The target is a histidine kinase from an unclassified Rhizobium, possibly a single domain of it.

Target sequence: MKRLLIAALAALSFAGFAQAGDIAFPSDAPIAVITFPEPWSAEETETGVQATSPEDAIYLSADVADGKSVDSAVEDAIKFLTDNGVVINADSAKRQDTEINGMPISLIDWSGKDKDGAASIGLAAVVVDEKHILVLTYWGTQGDEDKYDGDVASIIQSIRKAD

Starting minibinder sequence: MSEEDKDRRIARYYIIVIGLYIIVAVKFRQGEDDEDDEDDEDDEIVEELLEELEEIRKEIKGEDDPDEELLDLVEYVLRLFKRR

Co-folded model of the target and the binder:
Amino acid sequence: MKRLLIAALAALSFAGFAQAGDIAFPSDAPIAVITFPEPWSAEETETGVQATSPEDAIYLSADVADGKSVDSAVEDAIKFLTDNGVVINADSAKRQDTEINGMPISLIDWSGKDKDGAASIGLAAVVVDEKHILVLTYWGTQGDEDKYDGDVASIIQSIRKAD
Amino acid sequence: MSEEDKDRRIARYYIIVIGLYIIVAVKFRQGEDDEDDEDDEDDEIVEELLEELEEIRKEIKGEDDPDEELLDLVEYVLRLFKRR
């Protein structure tokens, strides 16, 4: 009886493509949960989660770090952007600090360019607890990114501690 | 004094230091691509972050049982970014 129900649930959960809903990450020892609305395409990575909006207008990722690895996580995020042809206008930096679901967050935004024209770039740190920090990476390309500003706000506001 | 207050201070420290690191790392990568001049326009954010770090330093020093390990970290970062 239970084996048939478990098999049915496993078959239902085998979506294998774009998904909405909650992702607890990392899967082996979750420390955070993030929610992506449809029709965003989201998937777990080795260090966290990454997602793209419809039309690939926005890339967003969250990566788990700690006090010893956060600088490497930031370097990896910047390297990812530059490897993808993003050029950041360092003079455009703007900082915002706030709190989401009891967690301090500091966001720095820039303007820049990518292969398709003007781009918006963001890097943020979310302090989940004394041992865990999330490094958020945002990259919006010229075009339809404004269309998804509400989605991005909802995704960031959805980040919360795993329990 | 409370665990909530200690956690909030550690979070403030991390937010400040990560912000400083992000600003420097982005400027360093821009400088590699451009044969540059000096750039003072994001100094405002760096100054704000350093002022916030000074506030943490003062808070720790004013307490009965200061967190010496955090104080050492704060003073190290302040030394790295402050110049004559």
């Amino acid at each position: 009886m239970k084996r048939l129900l478990i098999a049915a649930l496993a078959a239902l959960s085998f979506a294998g493509f774009a998904q909405a809903g909650d992702i607890a990450f990392p899967s082996d020892a979750p420390i955070a949960v993030i929610t992506f609305p449809e029709p965003w395409s989201a998937e777990e990575t080795e260090t966290g989660v990454q997602a793209t909006s419809p039309e690939d207008a926005i890339y967003l990722s969250a990566d788990v770090a700690d006090g010893k690895s956060v600088d490497s996580a930031v370097e990896d995020a910047i390297k990812f952007l530059t490897d993808n042809g993003v050029v950041i206008n360092a003079d455009s930096a703007k900082r915002q600090d706030t709190e989401i679901n009891g967690m301090p967050i500091s966001l720095i935004d820039w303007s820049g360019k990518d292969k398709d024209g003007a781009a918006s770039i963001g890097l943020a740190a979310v302090v989940v607890d004394e041992k865990h920090i999330l490094v958020l990476t945002y990259w919006g390309t010229q075009g339809d990114e404004d269309k998804y500003d509400g989605d991005v706000a909802s995704i960031i506001q959805s980040i919360r501690k795993a329990d | 004094m409370s665990e909530e207050d200690k956690d909030r201070r550690i979070a403030r420290y991390y937010i400040i230091v990560i912000g400083l690191y992000i600003i420097v790392a982005v400027k360093f990568r821009q400088g590699e691509d451009d044969e540059d001049d000096e750039d003072d326009e994001d100094d405002e954010i760096v100054e704000e972050l350093l002022e916030e770090l000074e506030e943490i330093r003062k808070e720790i020093k004013g307490e009965d049982d200061p967190d010496e390990e955090l104080l050492d970290l704060v003073e190290y970062v302040l030394r790295l970014f402050k110049r004559r």

Nothing here is measured: every structure and every effect on binding is a computed prediction.

Q: Is arginine in place of the binder's Asp7, with tryptophan in place of Tyr14, a predicted upgrade over the starting design?

A: Yes, it's an upgrade. Both sit in the binder's first helix. Asp7 lies near the target's like-charged Glu130, whereas arginine rests against it, plausibly relieving repulsion. Tryptophan offers a broader ring to the same target residues as tyrosine, Gly67 and Ile133. Either substitution could be responsible, and both enter the working design.

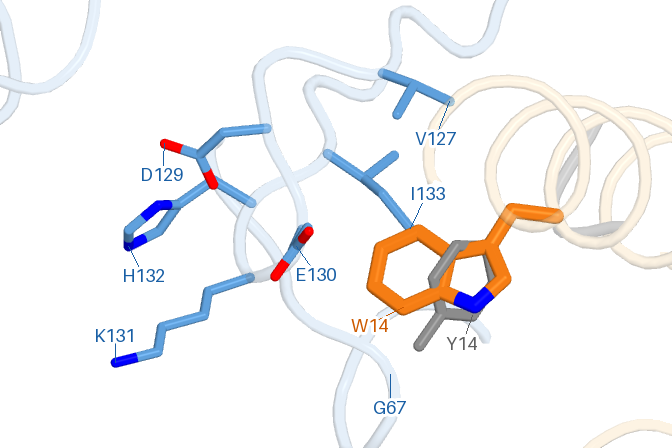
Tryptophan in place of Tyr14 near the target's Gly67 and Ile133, with the old side chain gray, the new one orange and target residues blue. Dashes in these pictures mark polar contacts in a single prediction; only those that persist from model to model count as bonds in the text.

Q: Does predicted binding get worse or better with methionine in place of Ile45, in the binder's second helix?

A: Worse, most likely. Both side chains lie against the target's Ala93, Lys94 and Arg95, but the binder's Glu48 loses its salt bridge to Arg95. The more flexible methionine may unsettle this patch, so isoleucine stays.

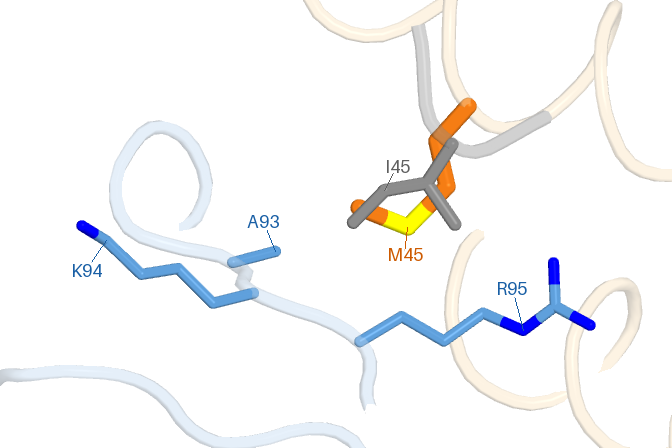
Methionine in place of Ile45, beside the target's Ala93, Lys94 and Arg95.

Q: Relative to the working design, is a mutant with asparagine in place of Arg7 and tryptophan in place of Asp42 predicted to bind more tightly or more loosely?

A: Far more loosely. Asparagine removes the positive charge beside the target's Glu130, and tryptophan puts a bulky ring in the binder's loop near the target's Asp91. The mutant has no reliable bound arrangement, so its contacts cannot explain the loss.

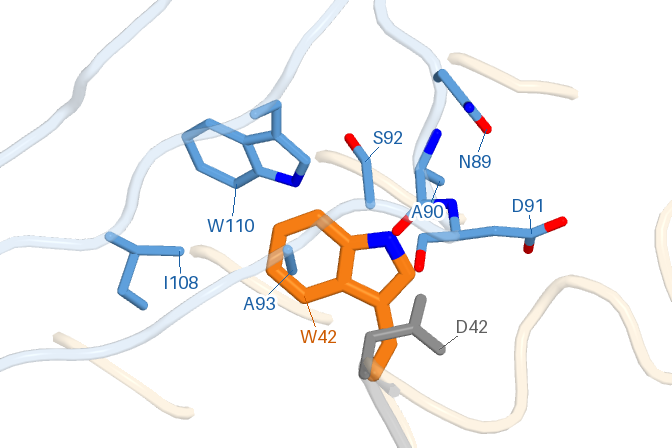
Tryptophan in place of Asp42, overlaid on the earlier design's pose near the target's Ala90, Asp91 and Ala93.

Q: Are glycine in place of Ala11, leucine in place of Ile18 and valine in place of Ile22 together harmful or helpful to the modelled complex?

A: Very harmful. The original first-helix residues cover a hydrophobic stretch of the target: Ala11 meets Val127, Ile18 meets Val70, Ala125 and Ile133, and Ile22 meets Val74, Ile108, Trp110 and Leu123. Glycine can loosen a helix, leucine branches differently and valine fills less space, but with no dependable placement for the mutant, these remain guesses.

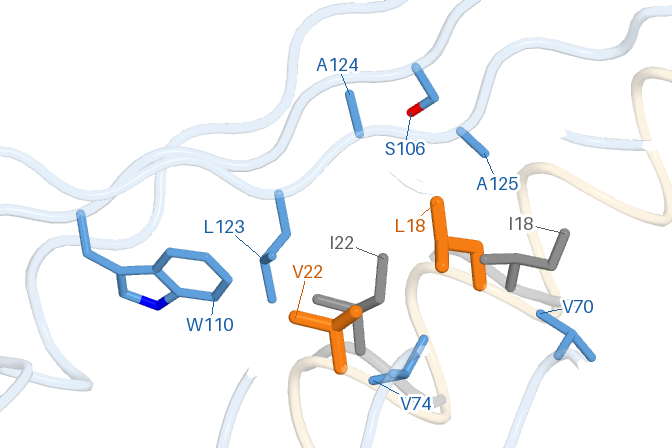
Valine in place of Ile22 and leucine in place of Ile18, near the target's Val70, Val74, Trp110 and Ala125.

Q: Is glutamate in place of Ile23, in the first helix, a predicted upgrade?

A: Yes, it is. Isoleucine touches only the target's Ile108. Glutamate keeps that contact and adds a salt bridge to the target's Arg95, while the binder's Lys27 pairs with the target's Asp91. Complementary charge seems to suit this edge of the hydrophobic patch, and Glu23 joins the working design.

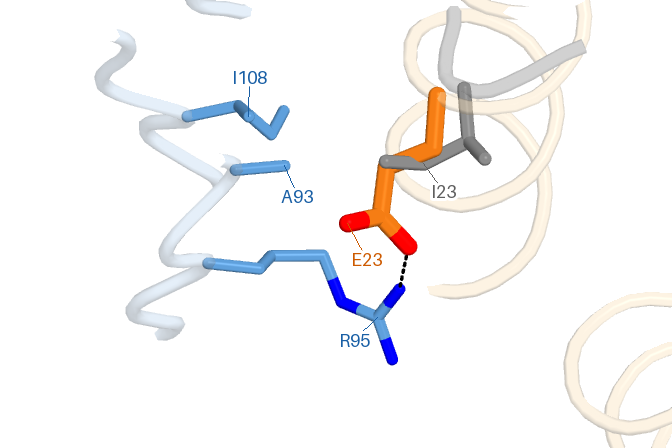
Glutamate in place of Ile23, with the target's Ala93, Arg95 and Ile108.

Q: Does predicted binding get worse or better with alanine in place of Ile15, lysine in place of Ile16 and lysine in place of Arg29?

A: Better, most likely. In the first helix, Ala15 keeps the target's Pro104 and Ile105 but gives up Ser106 and Ala125 through Val127. Lys16, like isoleucine, only grazes the target's Asp97, and in the loop Lys29 lets go of the target's Ile78. The binder's Arg12 now reaches Pro104, and Ile22 reaches the target's Ala124, so perhaps the smaller alanine lets the helix settle differently. All three are kept, with the credit unassigned.

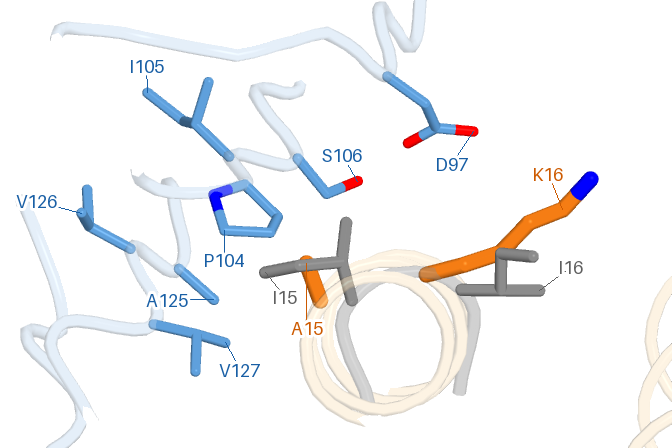
Alanine in place of Ile15 and lysine in place of Ile16, near the target's Asp97, Pro104 and Ile105.

Q: With methionine in place of Ala25 and lysine in place of Leu80, is the binder predicted to be tighter or looser?

A: Neither; it roughly matches the working design. Ala25, in the first helix, just brushes the target's Ile78, whereas methionine lies against both Ile78 and Glu75. Lys80, in the third helix, adds a salt bridge to Glu75 where leucine has no lasting contact. Losses elsewhere, including the binder's Ile22 against the target's Ala124, may offset these gains, and neither substitution is kept.

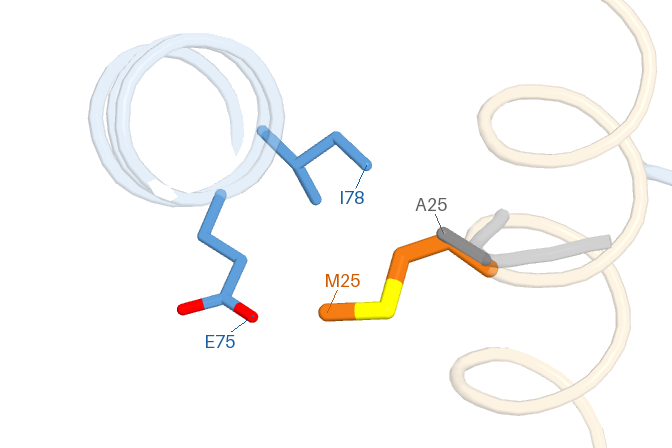
Methionine in place of Ala25, beside the target's Glu75 and Ile78.

Q: Are tyrosines in place of Ile18, Ile22 and Lys27 harmful or helpful to the modelled complex?

A: Very harmful. Tyr18 adds the target's Val127, but Tyr22 trades the target's Trp110 for Ala125 and Val135, and Tyr27 cannot keep the salt bridge to its Asp91. The binder's Trp14 also leaves the target's Gly67 and Ile133. The rings may be too bulky for the first helix to sit as before.

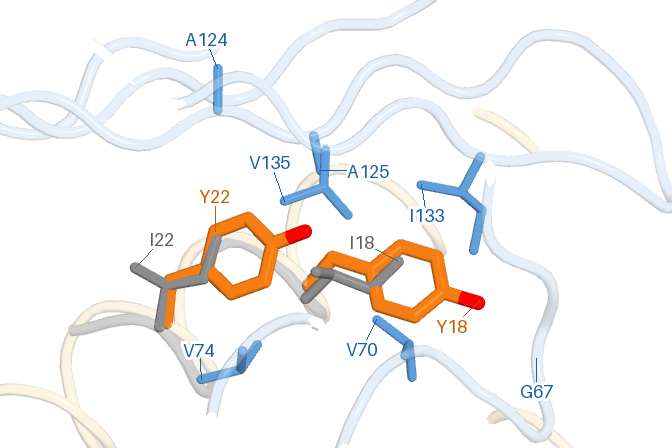
Tyrosines in place of Ile18 and Ile22, near the target's Val70, Val74, Ala125 and Ile133.

Q: Is phenylalanine in place of Tyr21, with arginine in place of Gln30 and leucine in place of Asp42, a predicted upgrade?

A: No, it's a large downgrade. In the first helix, phenylalanine still meets the target's Asp71 and Val74 but loses tyrosine's hydrogen bonds to the Asp71 backbone and Glu75. In the loop, Arg30 loses glutamine's faint touch on the target's Ile78, and Leu42 hardly reaches its Asp91. The salt bridge from the binder's Lys27 to Asp91 also disappears. This mutant alone cannot show which substitution matters.

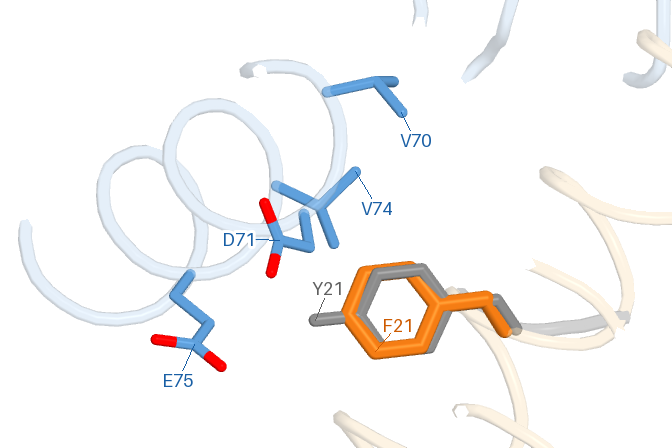
Phenylalanine in place of Tyr21, with the target's Asp71, Val74 and Glu75.

Q: Does predicted binding get worse or better with methionine in place of Ala11, phenylalanine in place of Tyr21 and arginine in place of Gln30?

A: Most likely neither, so the working design stands. Met11 extends alanine's contacts with the target's Pro104 and Val127 to Asp129. Phe21 again lacks the hydrogen bonds, though it touches the target's Glu75, and Arg30 finds no steady partner. Unless methionine is compensating, this points to Leu42 as the previous mutant's problem, even though it removes a like-charge pairing.

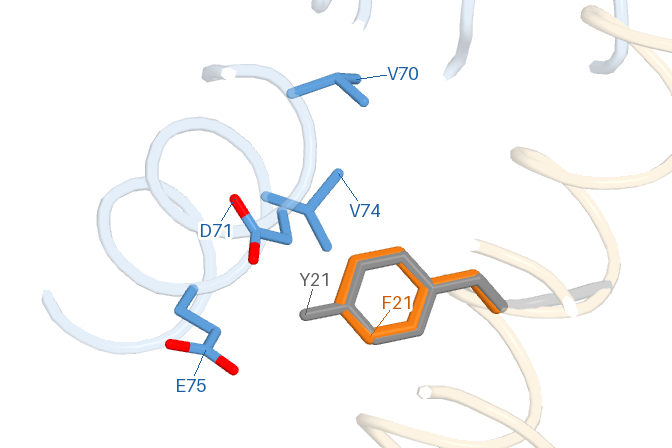
Phenylalanine in place of Tyr21, beside the target's Val70, Asp71, Val74 and Glu75.

Q: With glutamate in place of Tyr21 and valine in place of Ala25, is the binder predicted to be tighter or looser?

A: Much looser. Valine rests more fully than alanine on the target's Ile78, but glutamate gives up the ring's packing and the hydrogen bonds, and brings negative charge near the target's Asp71. Lost packing and repulsion are the likeliest causes, though glutamate is not tested alone.

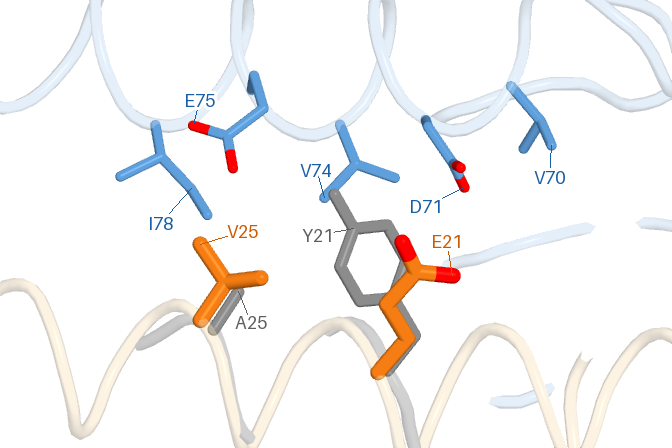
Glutamate in place of Tyr21 and valine in place of Ala25, near the target's Asp71, Glu75 and Ile78.

Q: Is tyrosine in place of Leu20, in the first helix, harmful or helpful to the modelled complex?

A: Harmful. Both residues lie against the target's Arg95, but with tyrosine the binder's Glu52 loses its salt bridge to that arginine. The larger ring may crowd the charge pairing, so leucine stays.

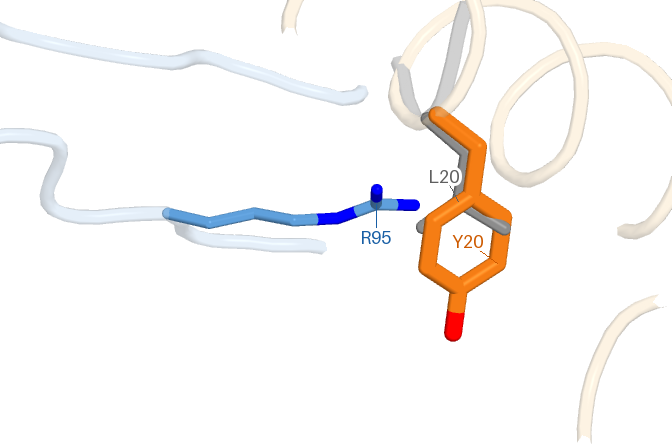
Tyrosine in place of Leu20, beside the target's Arg95.

Q: Is glutamine in place of Leu20 a predicted upgrade?

A: No, it's a large downgrade. Glutamine exchanges leucine's packing on the target's Arg95 for a hydrogen bond, while the binder's Ala15 leaves the target's Ile105 and Tyr21 loses its bond to the target's Asp71 backbone. Taken with the tyrosine result, this suggests that the position needs a nonpolar side chain of moderate size.

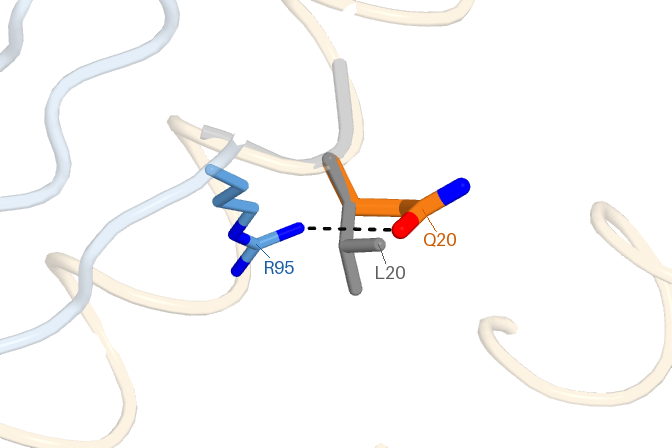
Glutamine in place of Leu20, beside the target's Arg95.

Q: Does predicted binding get worse or better with leucine in place of Ile18, aspartate in place of Leu20 and tyrosine in place of Glu52?

A: Much worse, most likely. Leu18 keeps isoleucine's target partners. Asp20 swaps packing for a salt bridge to the target's Arg95, while Tyr52, in the second helix, surrenders one. Contacts from the binder's Ala11, Trp14 and Ala15 also slip. The result fits a need for leucine at position 20, without isolating it.

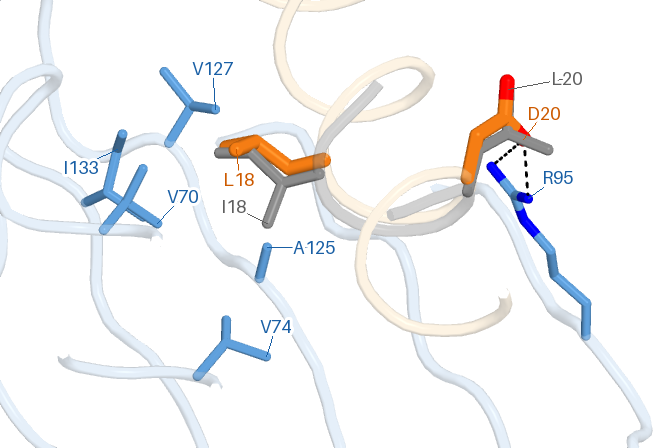
Leucine in place of Ile18 and aspartate in place of Leu20, near the target's Val70, Arg95, Ala125 and Ile133.

Q: With only methionine in place of Ala11, is the binder predicted to be tighter or looser?

A: Neither; expected affinity is about the same, and alanine stays. Methionine again adds the target's Asp129 to Pro104 and Val127, while the binder's Ile22 loses the target's Ala124. It therefore seems unlikely to be hiding a large cost from Phe21 and Arg30 in the earlier mutant.

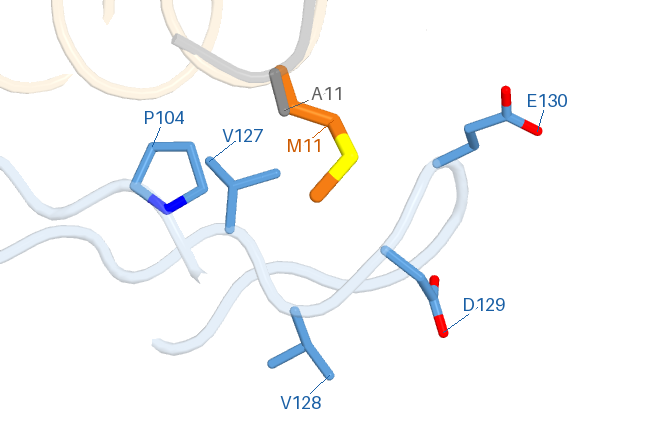
Methionine in place of Ala11, near the target's Pro104, Val127 and Asp129.

The best design carries Arg7, Trp14, Ala15, Lys16, Glu23 and Lys29. It is predicted to bind far better than the start, through a confidently modelled interface.

Final sequence: MSEEDKRRRIARYWAKVIGLYIEVAVKFKQGEDDEDDEDDEDDEIVEELLEELEEIRKEIKGEDDPDEELLDLVEYVLRLFKRR

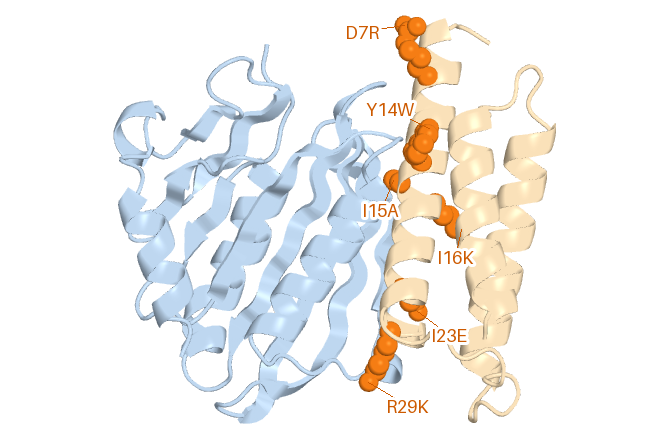
The final complex, with the target pale blue, the binder pale orange and side chains that differ from the start as orange spheres.

The predictions favor a binder whose first helix lays well-fitted nonpolar side chains on this target: isoleucines at 18 and 22 over the hydrophobic patch, Val26 against the target's Trp110, and tryptophan at 14 by its Gly67 and Ile133. Alanine suffices at 11 and 15. Position 21 appears to need an aromatic ring more than a hydroxyl, and position 20 prefers leucine against the target's Arg95.

Around that core, they favor complementary charges: the binder's Arg7 with the target's Glu130, Lys27 with Asp91, and Glu23 and Glu52 with Arg95. They disfavor tyrosine, glutamine or aspartate at 20 and methionine at 45. Less certainly, since these come in combinations, they warn against large rings at 18 and 22, negative charge at 21 and hydrophobic replacements for Asp42.